# Designing a minibinder against an ASCH domain-containing protein

The target is an ASCH domain-containing protein from Alphaproteobacteria.

Target sequence: MVAYSFTPRFEVPILEGRKTRTIRAIGRRRHARPGEELQLYVGMQTSACRLLARRSCSSVVPVRLVFGTAGLAELFEVDGAPIAPAAMEAFARADGFEDTGDMARFWFATHAKRGTAVVDFAGLMVSWA

Starting binder sequence: MDIYKIAAKAQKRLVEDGHNDFTEDDFDEIVYLYEEGEPYEKLSDKLKKFYDVMKKVMKEEGY

Computed backbone of the complex, before any changes:
């Protein structure tokens, strides 16, 4: 089993079934494989961090996200293929965001270097539904 | 000891001190490396900051 921790904003989207995957960096810790149990923790940055739910991993695929100047979603690639621009809003909602602008603000807050206007992220999309 | 609660409190302090660039991945990474017994000197400079605050939280809570 593999643990994934979330900021508090994702508790309701996870419980409602709207958020069905998470996008994570490739680092030193192991990521889940299809069929493996996921332990979803919520409450990062708080005194109330806790195990929220257990889910079954359905897939793990490479992902790339590019957000440009003014927070525009420029490119989402899933498993090596760009998704259609018309599908970007639904993609953001399935990751638990209100829209691509909300998603961009989240990603810029934690991944933009000072003085840069672009986030270009590559990692894994770990899904459970 | 609940390591997730310790790490979450540590991150809260880091954010309060103006260090708001720790991601969900950084959180999961430091918890993983701590539980694996990774030597402090092998941690990145960023994760050393996180670890240092975690140790302070642990000490304050009697661990």
């Amino acid at each position: 089993m593999v643990a994934y921790s979330f900021t508090p904003r994702f508790e309701v989207p996870i419980l409602e079934g709207r958020k069905t995957r998470t996008i994570r960096a490739i680092g030193r810790r192991r990521h889940a494989r299809p069929g493996e149990e996921l332990q979803l923790y919520v409450g990062m940055q708080t005194s109330a961090c806790r195990l929220l739910a257990r889910r079954s991993c359905s897939s793990v695929v490479p992902v790339r996200l590019v957000f440009g100047t003014a927070g525009l979603a420029e490119l989402f690639e899933v498993d090596g293929a760009p998704i259609a621009p018309a599908a970007m809003e639904a993609f953001a909602r399935a990751d638990g965001f209100e829209d691509t602008g909300d998603m961009a603000r989240f990603w810029f807050a934690t991944h933009a270097k000072r003085g840069t206007a672009v986030v270009d992220f590559a990692g894994l999309m770990v899904s459970w539904a | 000891m609940d390591i997730y609660k310790i790490a979450a409190k540590a991150q809260k302090r880091l954010v309060e001190d103006g260090h708001n660039d720790f991601t969900e991945d950084d959180f999961d990474e430091i918890v993983y490396l701590y539980e694996e017994g990774e030597p402090y000197e092998k941690l990145s400079d960023k994760l050393k900051k996180f670890y240092d605050v975690m140790k302070k939280v642990m000490k304050e809570e009697g661990y």

All structures and outcomes here come from computation rather than laboratory measurement.

## Variant 1: Y4H

Binder Y4, in helix 1, rests against target A3 and Y41. Does Y4H leave binding intact?

Prediction: Yes, and modelled binding improves on the start. H4 keeps only the Y41 contact, while the backbone of binder K42 gains a hydrogen bond to target R28. A smaller ring may fit this spot better. This variant becomes the incumbent, the design on which further changes are made.

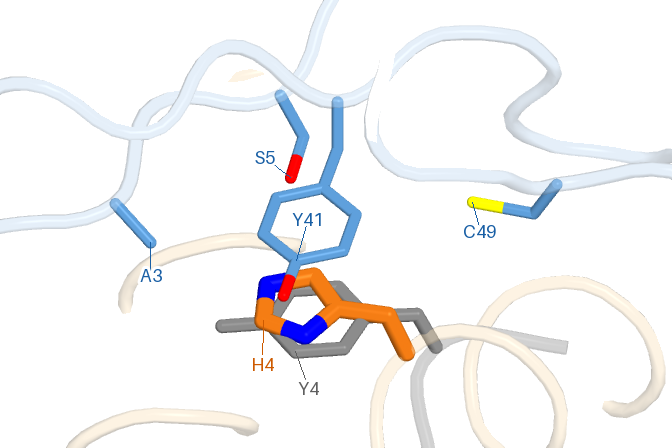
Y4H near target A3 and Y41, with the old side chain gray, the new one orange and target residues blue. Throughout, dashed lines are the polar contacts of just the one model drawn; some don't hold up in repeat predictions, and the text doesn't count them.

## Variant 2: D25T and L43D

Binder D25, in helix 2, touches target R24 and A25 and hydrogen-bonds to the A25 backbone. Binder L43, in a loop, has no steady target contact. Do D25T and L43D compromise recognition?

Prediction: Yes, predicted recognition is severely compromised. No reliable bound arrangement emerges. Losing the aspartate's hydrogen bond may matter, as may putting a charge in place of leucine, but this pair cannot separate the two.

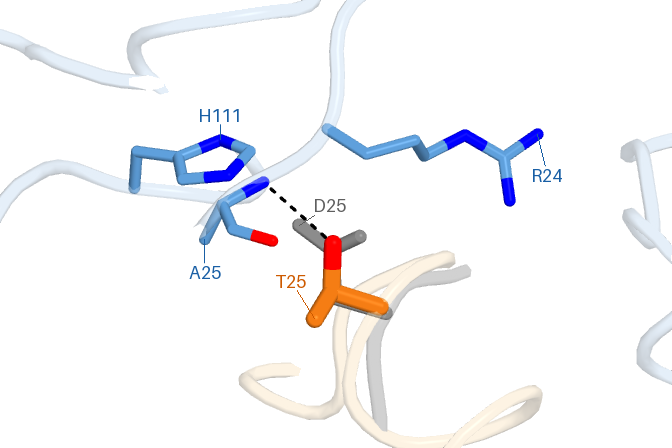
D25T beside target R24, A25 and H111.

## Variant 3: D28V

Binder D28, in helix 2, touches target Y4, hydrogen-bonds to the backbone and side chain of target S5, and forms salt bridges with target R24 and R29. Does D28V confer improved recognition?

Prediction: No, computed recognition worsens greatly. The binder cannot be placed with confidence, probably because valine's side chain supplies neither charge nor hydrogen bonds.

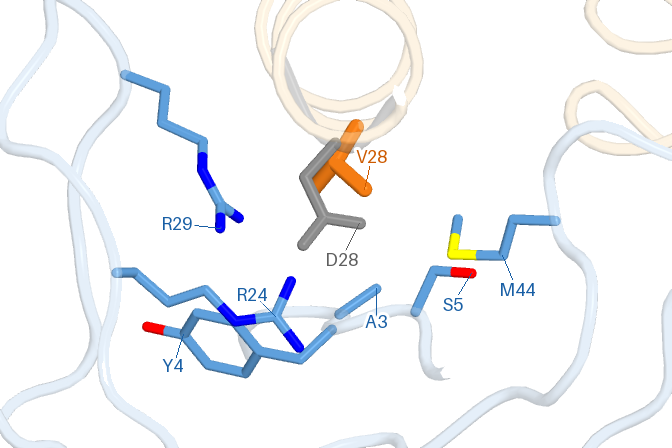
D28V among target Y4, S5, R24 and R29.

## Variant 4: A8G

Binder A8, in helix 1, sits against target M44 and C49. True or false: with A8G, the binder no longer binds as well as the incumbent?

Prediction: False; it is expected to bind better. G8 only grazes the target, but binder K9 gains a backbone-to-backbone hydrogen bond with target T46, binder Q11 bonds to the target's Q45 backbone, and binder F27 reaches C49. Removing the methyl group seems to let the helix settle closer, outweighing lost contacts from binder K5 and E24. A8G is carried forward.

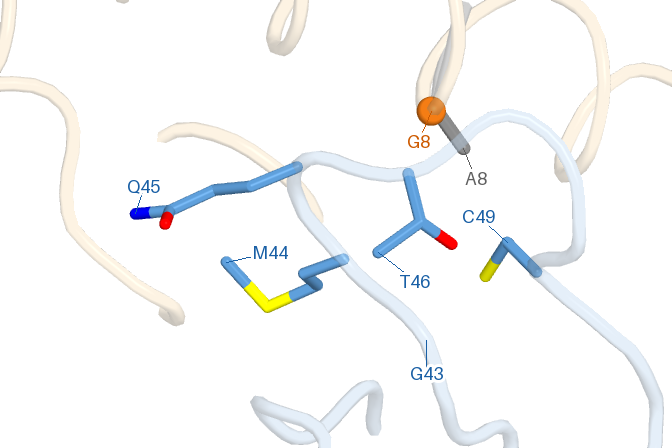
A8G facing target M44, Q45, T46 and C49.

## Variant 5: F22I and D28G

Binder loop residue F22 has no lasting target contact, whereas D28 bonds to target S5, R24 and R29. Is F22I with D28G affinity-enhancing, affinity-reducing or affinity-neutral?

Prediction: Strongly affinity-reducing, as modelled. I22 also stays out of the interface, and G28 merely brushes R29. Given D28V, the missing carboxylate is the likelier cause, though F22I may contribute.

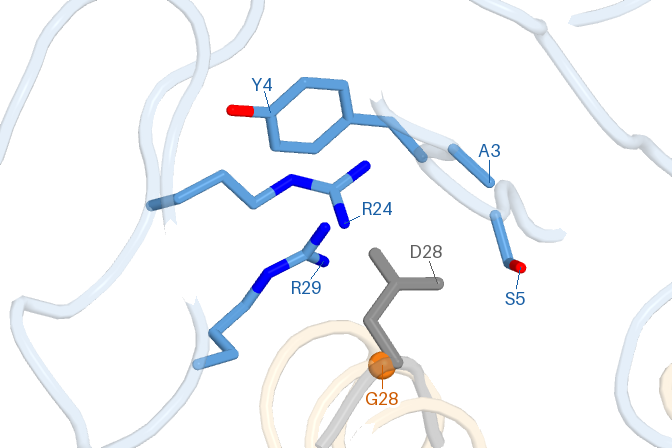
D28G near target S5, R24 and R29.

## Variant 6: K9H

Binder K9, in helix 1, touches target S47 and shares a backbone hydrogen bond with target T46. Does K9H leave binding intact?

Prediction: Yes, predicted binding is essentially untouched. H9 keeps both contacts, and binder G8 adds a backbone bond to T46. An interaction made through the backbone plausibly depends little on the side chain. The incumbent keeps K9.

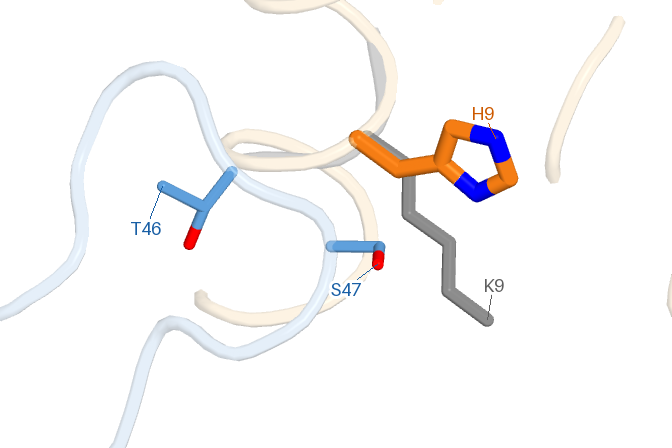
K9H beside target T46 and S47.

## Variant 7: K12Y

Binder K12, in helix 1, lies against target Q45 and T46. Does K12Y compromise recognition?

Prediction: Yes, modelled recognition is compromised. Y12 touches the same residues, but the backbone bond between binder K9 and target T46 disappears. The bulky ring may hold the helix away from this target loop.

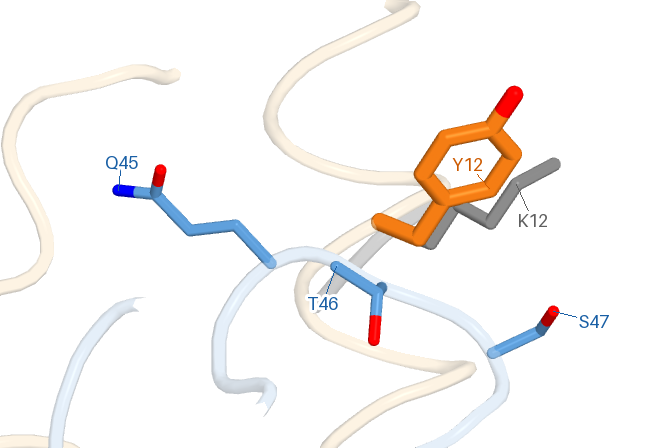
K12Y against target Q45, T46 and S47.

## Variant 8: D28E

Binder D28 hydrogen-bonds to target S5 and pairs with target R24 and R29. Does D28E confer improved recognition?

Prediction: No, predicted recognition worsens sharply. E28 retains the S5 bonds and R24 salt bridge and reaches target A3, but loses the R29 salt bridge. Binder E24 loses target F6 and T7, and binder F27 loses target C49. The extra methylene probably displaces helix 2, so charge alone appears insufficient.

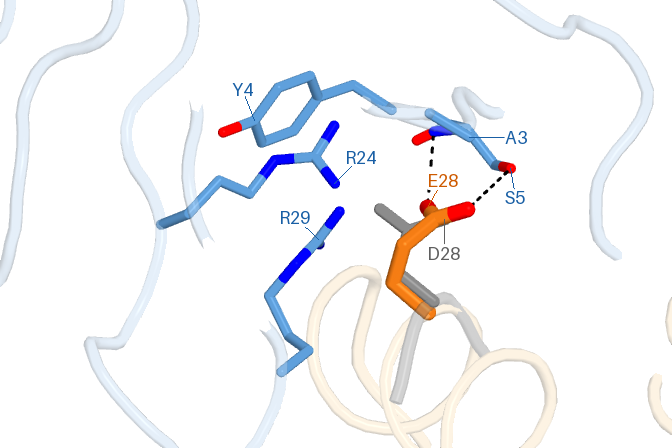
D28E among target A3, S5, R24 and R29.

## Variant 9: Q11Y and F27L

Binder Q11, in helix 1, hydrogen-bonds to the target's Q45 backbone. Binder F27, in helix 2, nestles against target S5, M44 and C49. True or false: with Q11Y and F27L, binding falls short of the incumbent's?

Prediction: True, computed binding is far weaker. Y11 touches M44 and bonds to the Q45 side chain instead, while L27 reaches only M44. Binder K9 loses its backbone bond. Both crowding at position 11 and poorer filling at 27 could contribute.

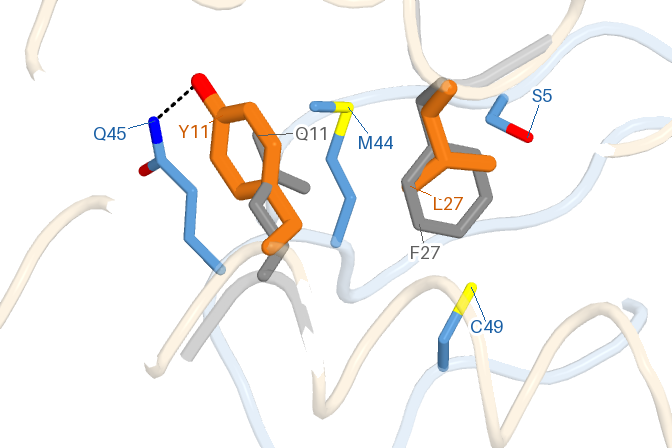
Q11Y and F27L with target S5, M44, Q45 and C49.

## Variant 10: V15M and I30L

Binder V15, in helix 1, touches target Q45, while binder I30, in helix 2, makes no steady target contact. Does V15M with I30L enhance affinity, reduce it or leave it unchanged?

Prediction: It enhances predicted affinity. M15 still touches Q45, L30 remains outside the interface, and binder E24 loses its hydrogen bond to target T7. The contacts do not explain the gain, and neither change can be credited alone. Both join the incumbent.

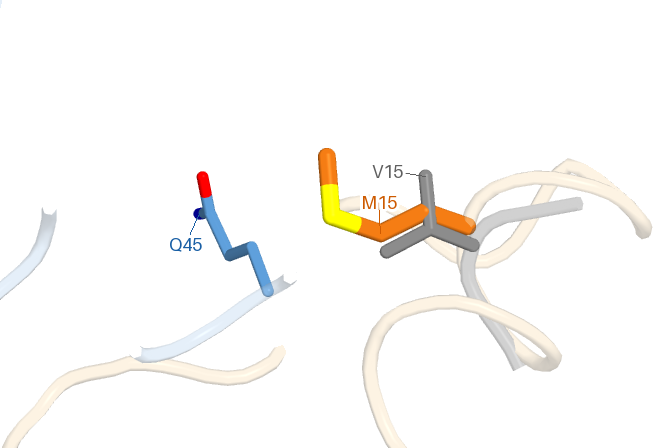
V15M beside target Q45.

## Variant 11: F27Y

The ring of binder F27 meets target S5, M44 and C49. Does F27Y leave binding intact?

Prediction: No, it greatly impairs modelled binding. Y27 keeps S5 and M44 but trades C49 for target G43, and binder K9 loses its bond to target T46. The site may lack room for the added hydroxyl, forcing the binder to shift.

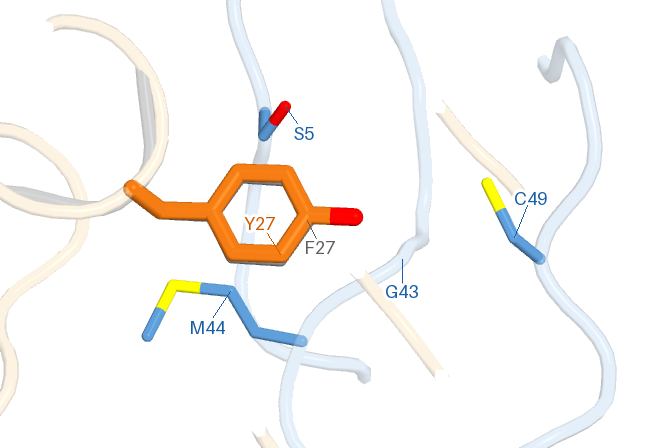
F27Y among target S5, G43, M44 and C49.

## Variant 12: D28Y

In the incumbent, binder D28 still touches target Y4 and bonds to target S5, R24 and R29. Does D28Y compromise recognition?

Prediction: Yes, recognition is expected to suffer badly. No dependable complex is found. A large, neutral ring presumably cannot replace a compact acid beside two arginines.

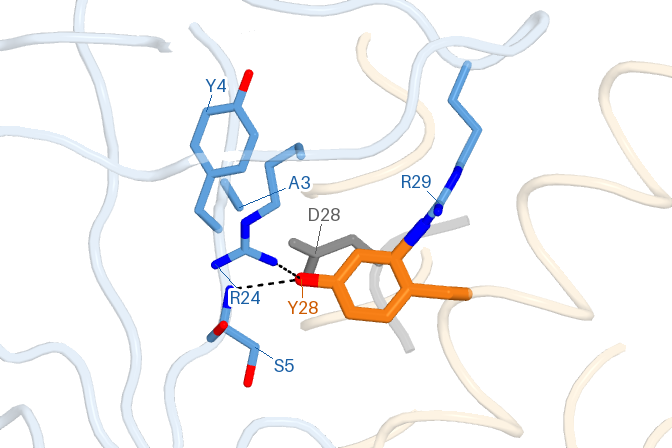
D28Y near target Y4, S5, R24 and R29.

## Variant 13: K12I and E24A

Binder K12 contacts target Q45 and T46. Binder E24, in helix 2, touches target F6 and M44 and forms a salt bridge with target R24. Do K12I and E24A confer improved recognition?

Prediction: No, computed recognition is much worse. Binder A24 keeps only M44, while I12 adds target S47 and binder K9 loses its backbone bond. The missing salt bridge is a plausible cause, but branched isoleucine may also disturb the fit.

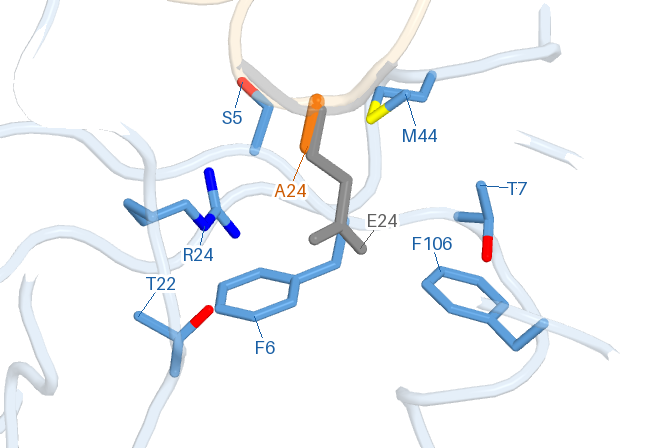
E24A near target F6, R24 and M44.

## Variant 14: K9T

Binder K9 leans on target S47 and bonds through its backbone to target T46. True or false: with K9T, the binder no longer binds as well as the incumbent?

Prediction: False; it is predicted to bind about as well. T9 preserves both contacts, again suggesting that the backbone matters most here. The change is not carried forward.

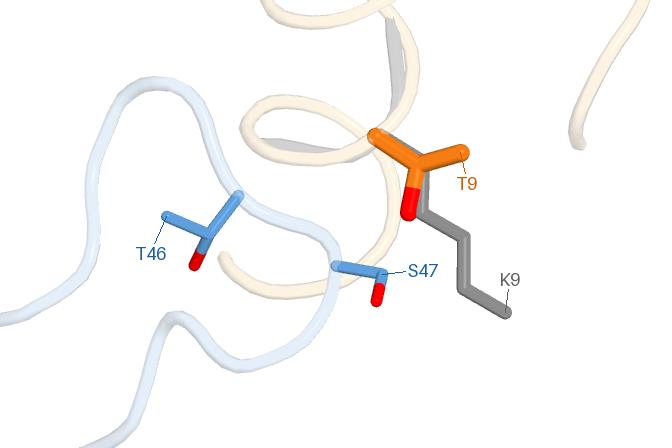
K9T next to target T46 and S47.

## Variant 15: G8A and L33V

Binder G8 lightly brushes target Q45, T46 and C49, and binder L33, in helix 2, rests on target R28. Is G8A with L33V affinity-enhancing, affinity-reducing or affinity-neutral?

Prediction: Strongly affinity-reducing, as computed. A8 presses on C49, binder F27 loses that contact, and binder K9 loses its T46 bond. V33 scarcely reaches R28. Restoring the methyl group probably undoes the benefit of A8G, though the shorter valine may add to the loss.

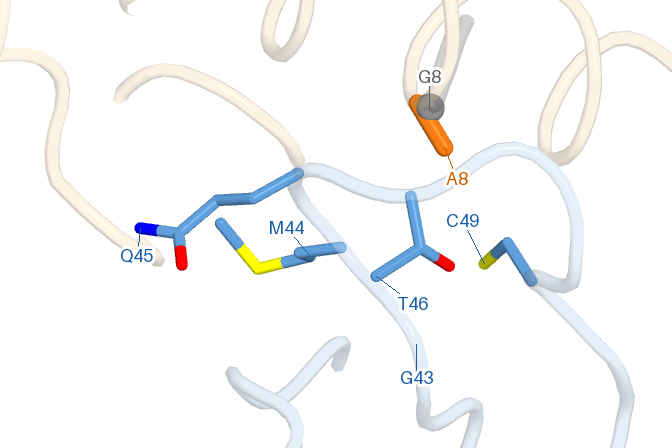
G8A facing target Q45, T46 and C49.

## Variant 16: D25V

Binder D25 lies against target R24 and hydrogen-bonds to the target's A25 backbone. Does D25V leave binding intact?

Prediction: No, it severely impairs predicted binding. The binder has no convincing placement, perhaps because valine's nonpolar side chain cannot accept that hydrogen bond.

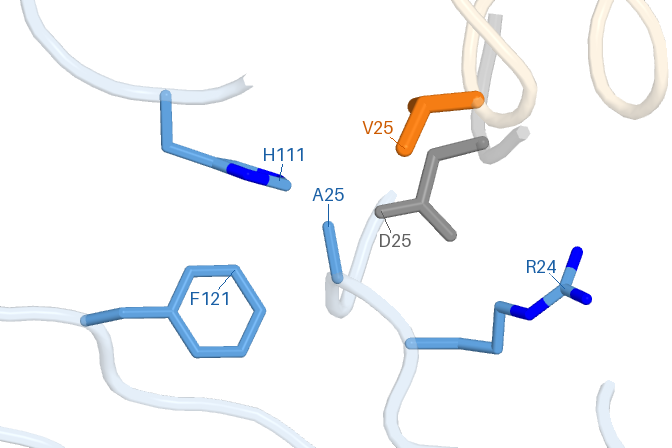
D25V near target R24, A25, H111 and F121.

## Variant 17: Q11F

Binder Q11 touches target Q45 and hydrogen-bonds to its backbone. Does Q11F compromise recognition?

Prediction: Yes, modelled recognition declines. F11 contacts target M44 and Q45 without the hydrogen bond, and binder K12 loses Q45. Added nonpolar contact seems a poor substitute for the bond to the backbone, which tyrosine also gives up.

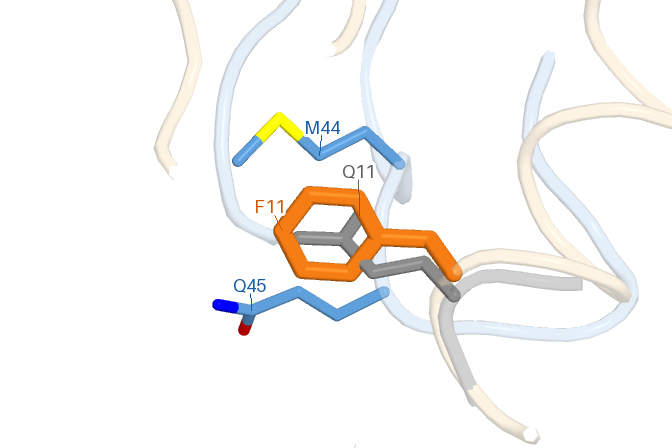
Q11F beside target M44 and Q45.

## Variant 18: D25R

Binder D25 holds a negative charge beside target R24 while bonding to target A25. Does D25R confer improved recognition?

Prediction: No, predicted recognition is far worse. No trustworthy bound position emerges. A long, positive side chain is probably repelled by this arginine-rich stretch of the target.

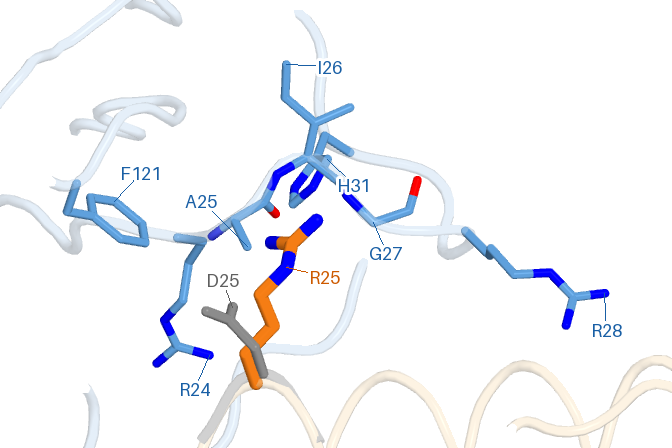
D25R laid onto the earlier design's pose, near target R24, A25 and R28.

## What the target wants

The best design carries Y4H, A8G, V15M and I30L. It has a confidently modelled interface and is predicted to bind far better than the start.

Final binder sequence: MDIHKIAGKAQKRLMEDGHNDFTEDDFDELVYLYEEGEPYEKLSDKLKKFYDVMKKVMKEEGY

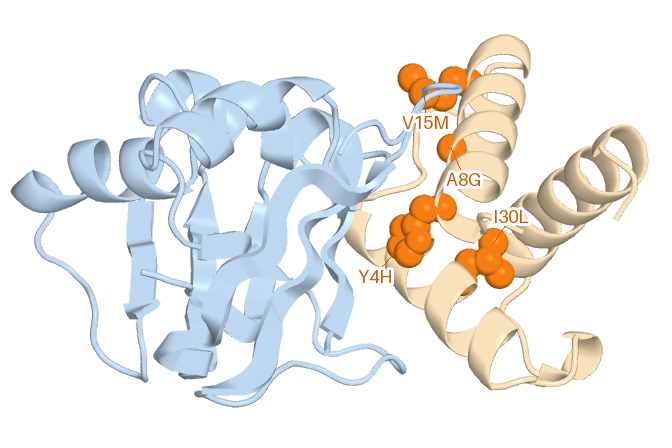
The final complex, with the target pale blue, the binder pale orange and side chains that differ from the start as orange spheres.

On binder helix 2, the predictions favor aspartate at 25, bonding to the target's A25 backbone, and at 28, linking target S5, R24 and R29. Every replacement tried at either position fares far worse, even glutamate at 28. Phenylalanine suits position 27, against target M44 and C49. Binder E24 and L33 look worth keeping, though each is tested only in a paired change.

On helix 1, they favor a close approach to the target loop from M44 to C49, with glycine at 8, glutamine at 11 and lysine at 12. Histidine is preferred to tyrosine at 4, position 9 accepts lysine, histidine or threonine, and M15 is favored together with L30 on helix 2. The predictions argue against added bulk at 8, aromatic rings at 11 or 12, a hydroxyl on the ring at 27, and loss of the acids facing the target's arginines.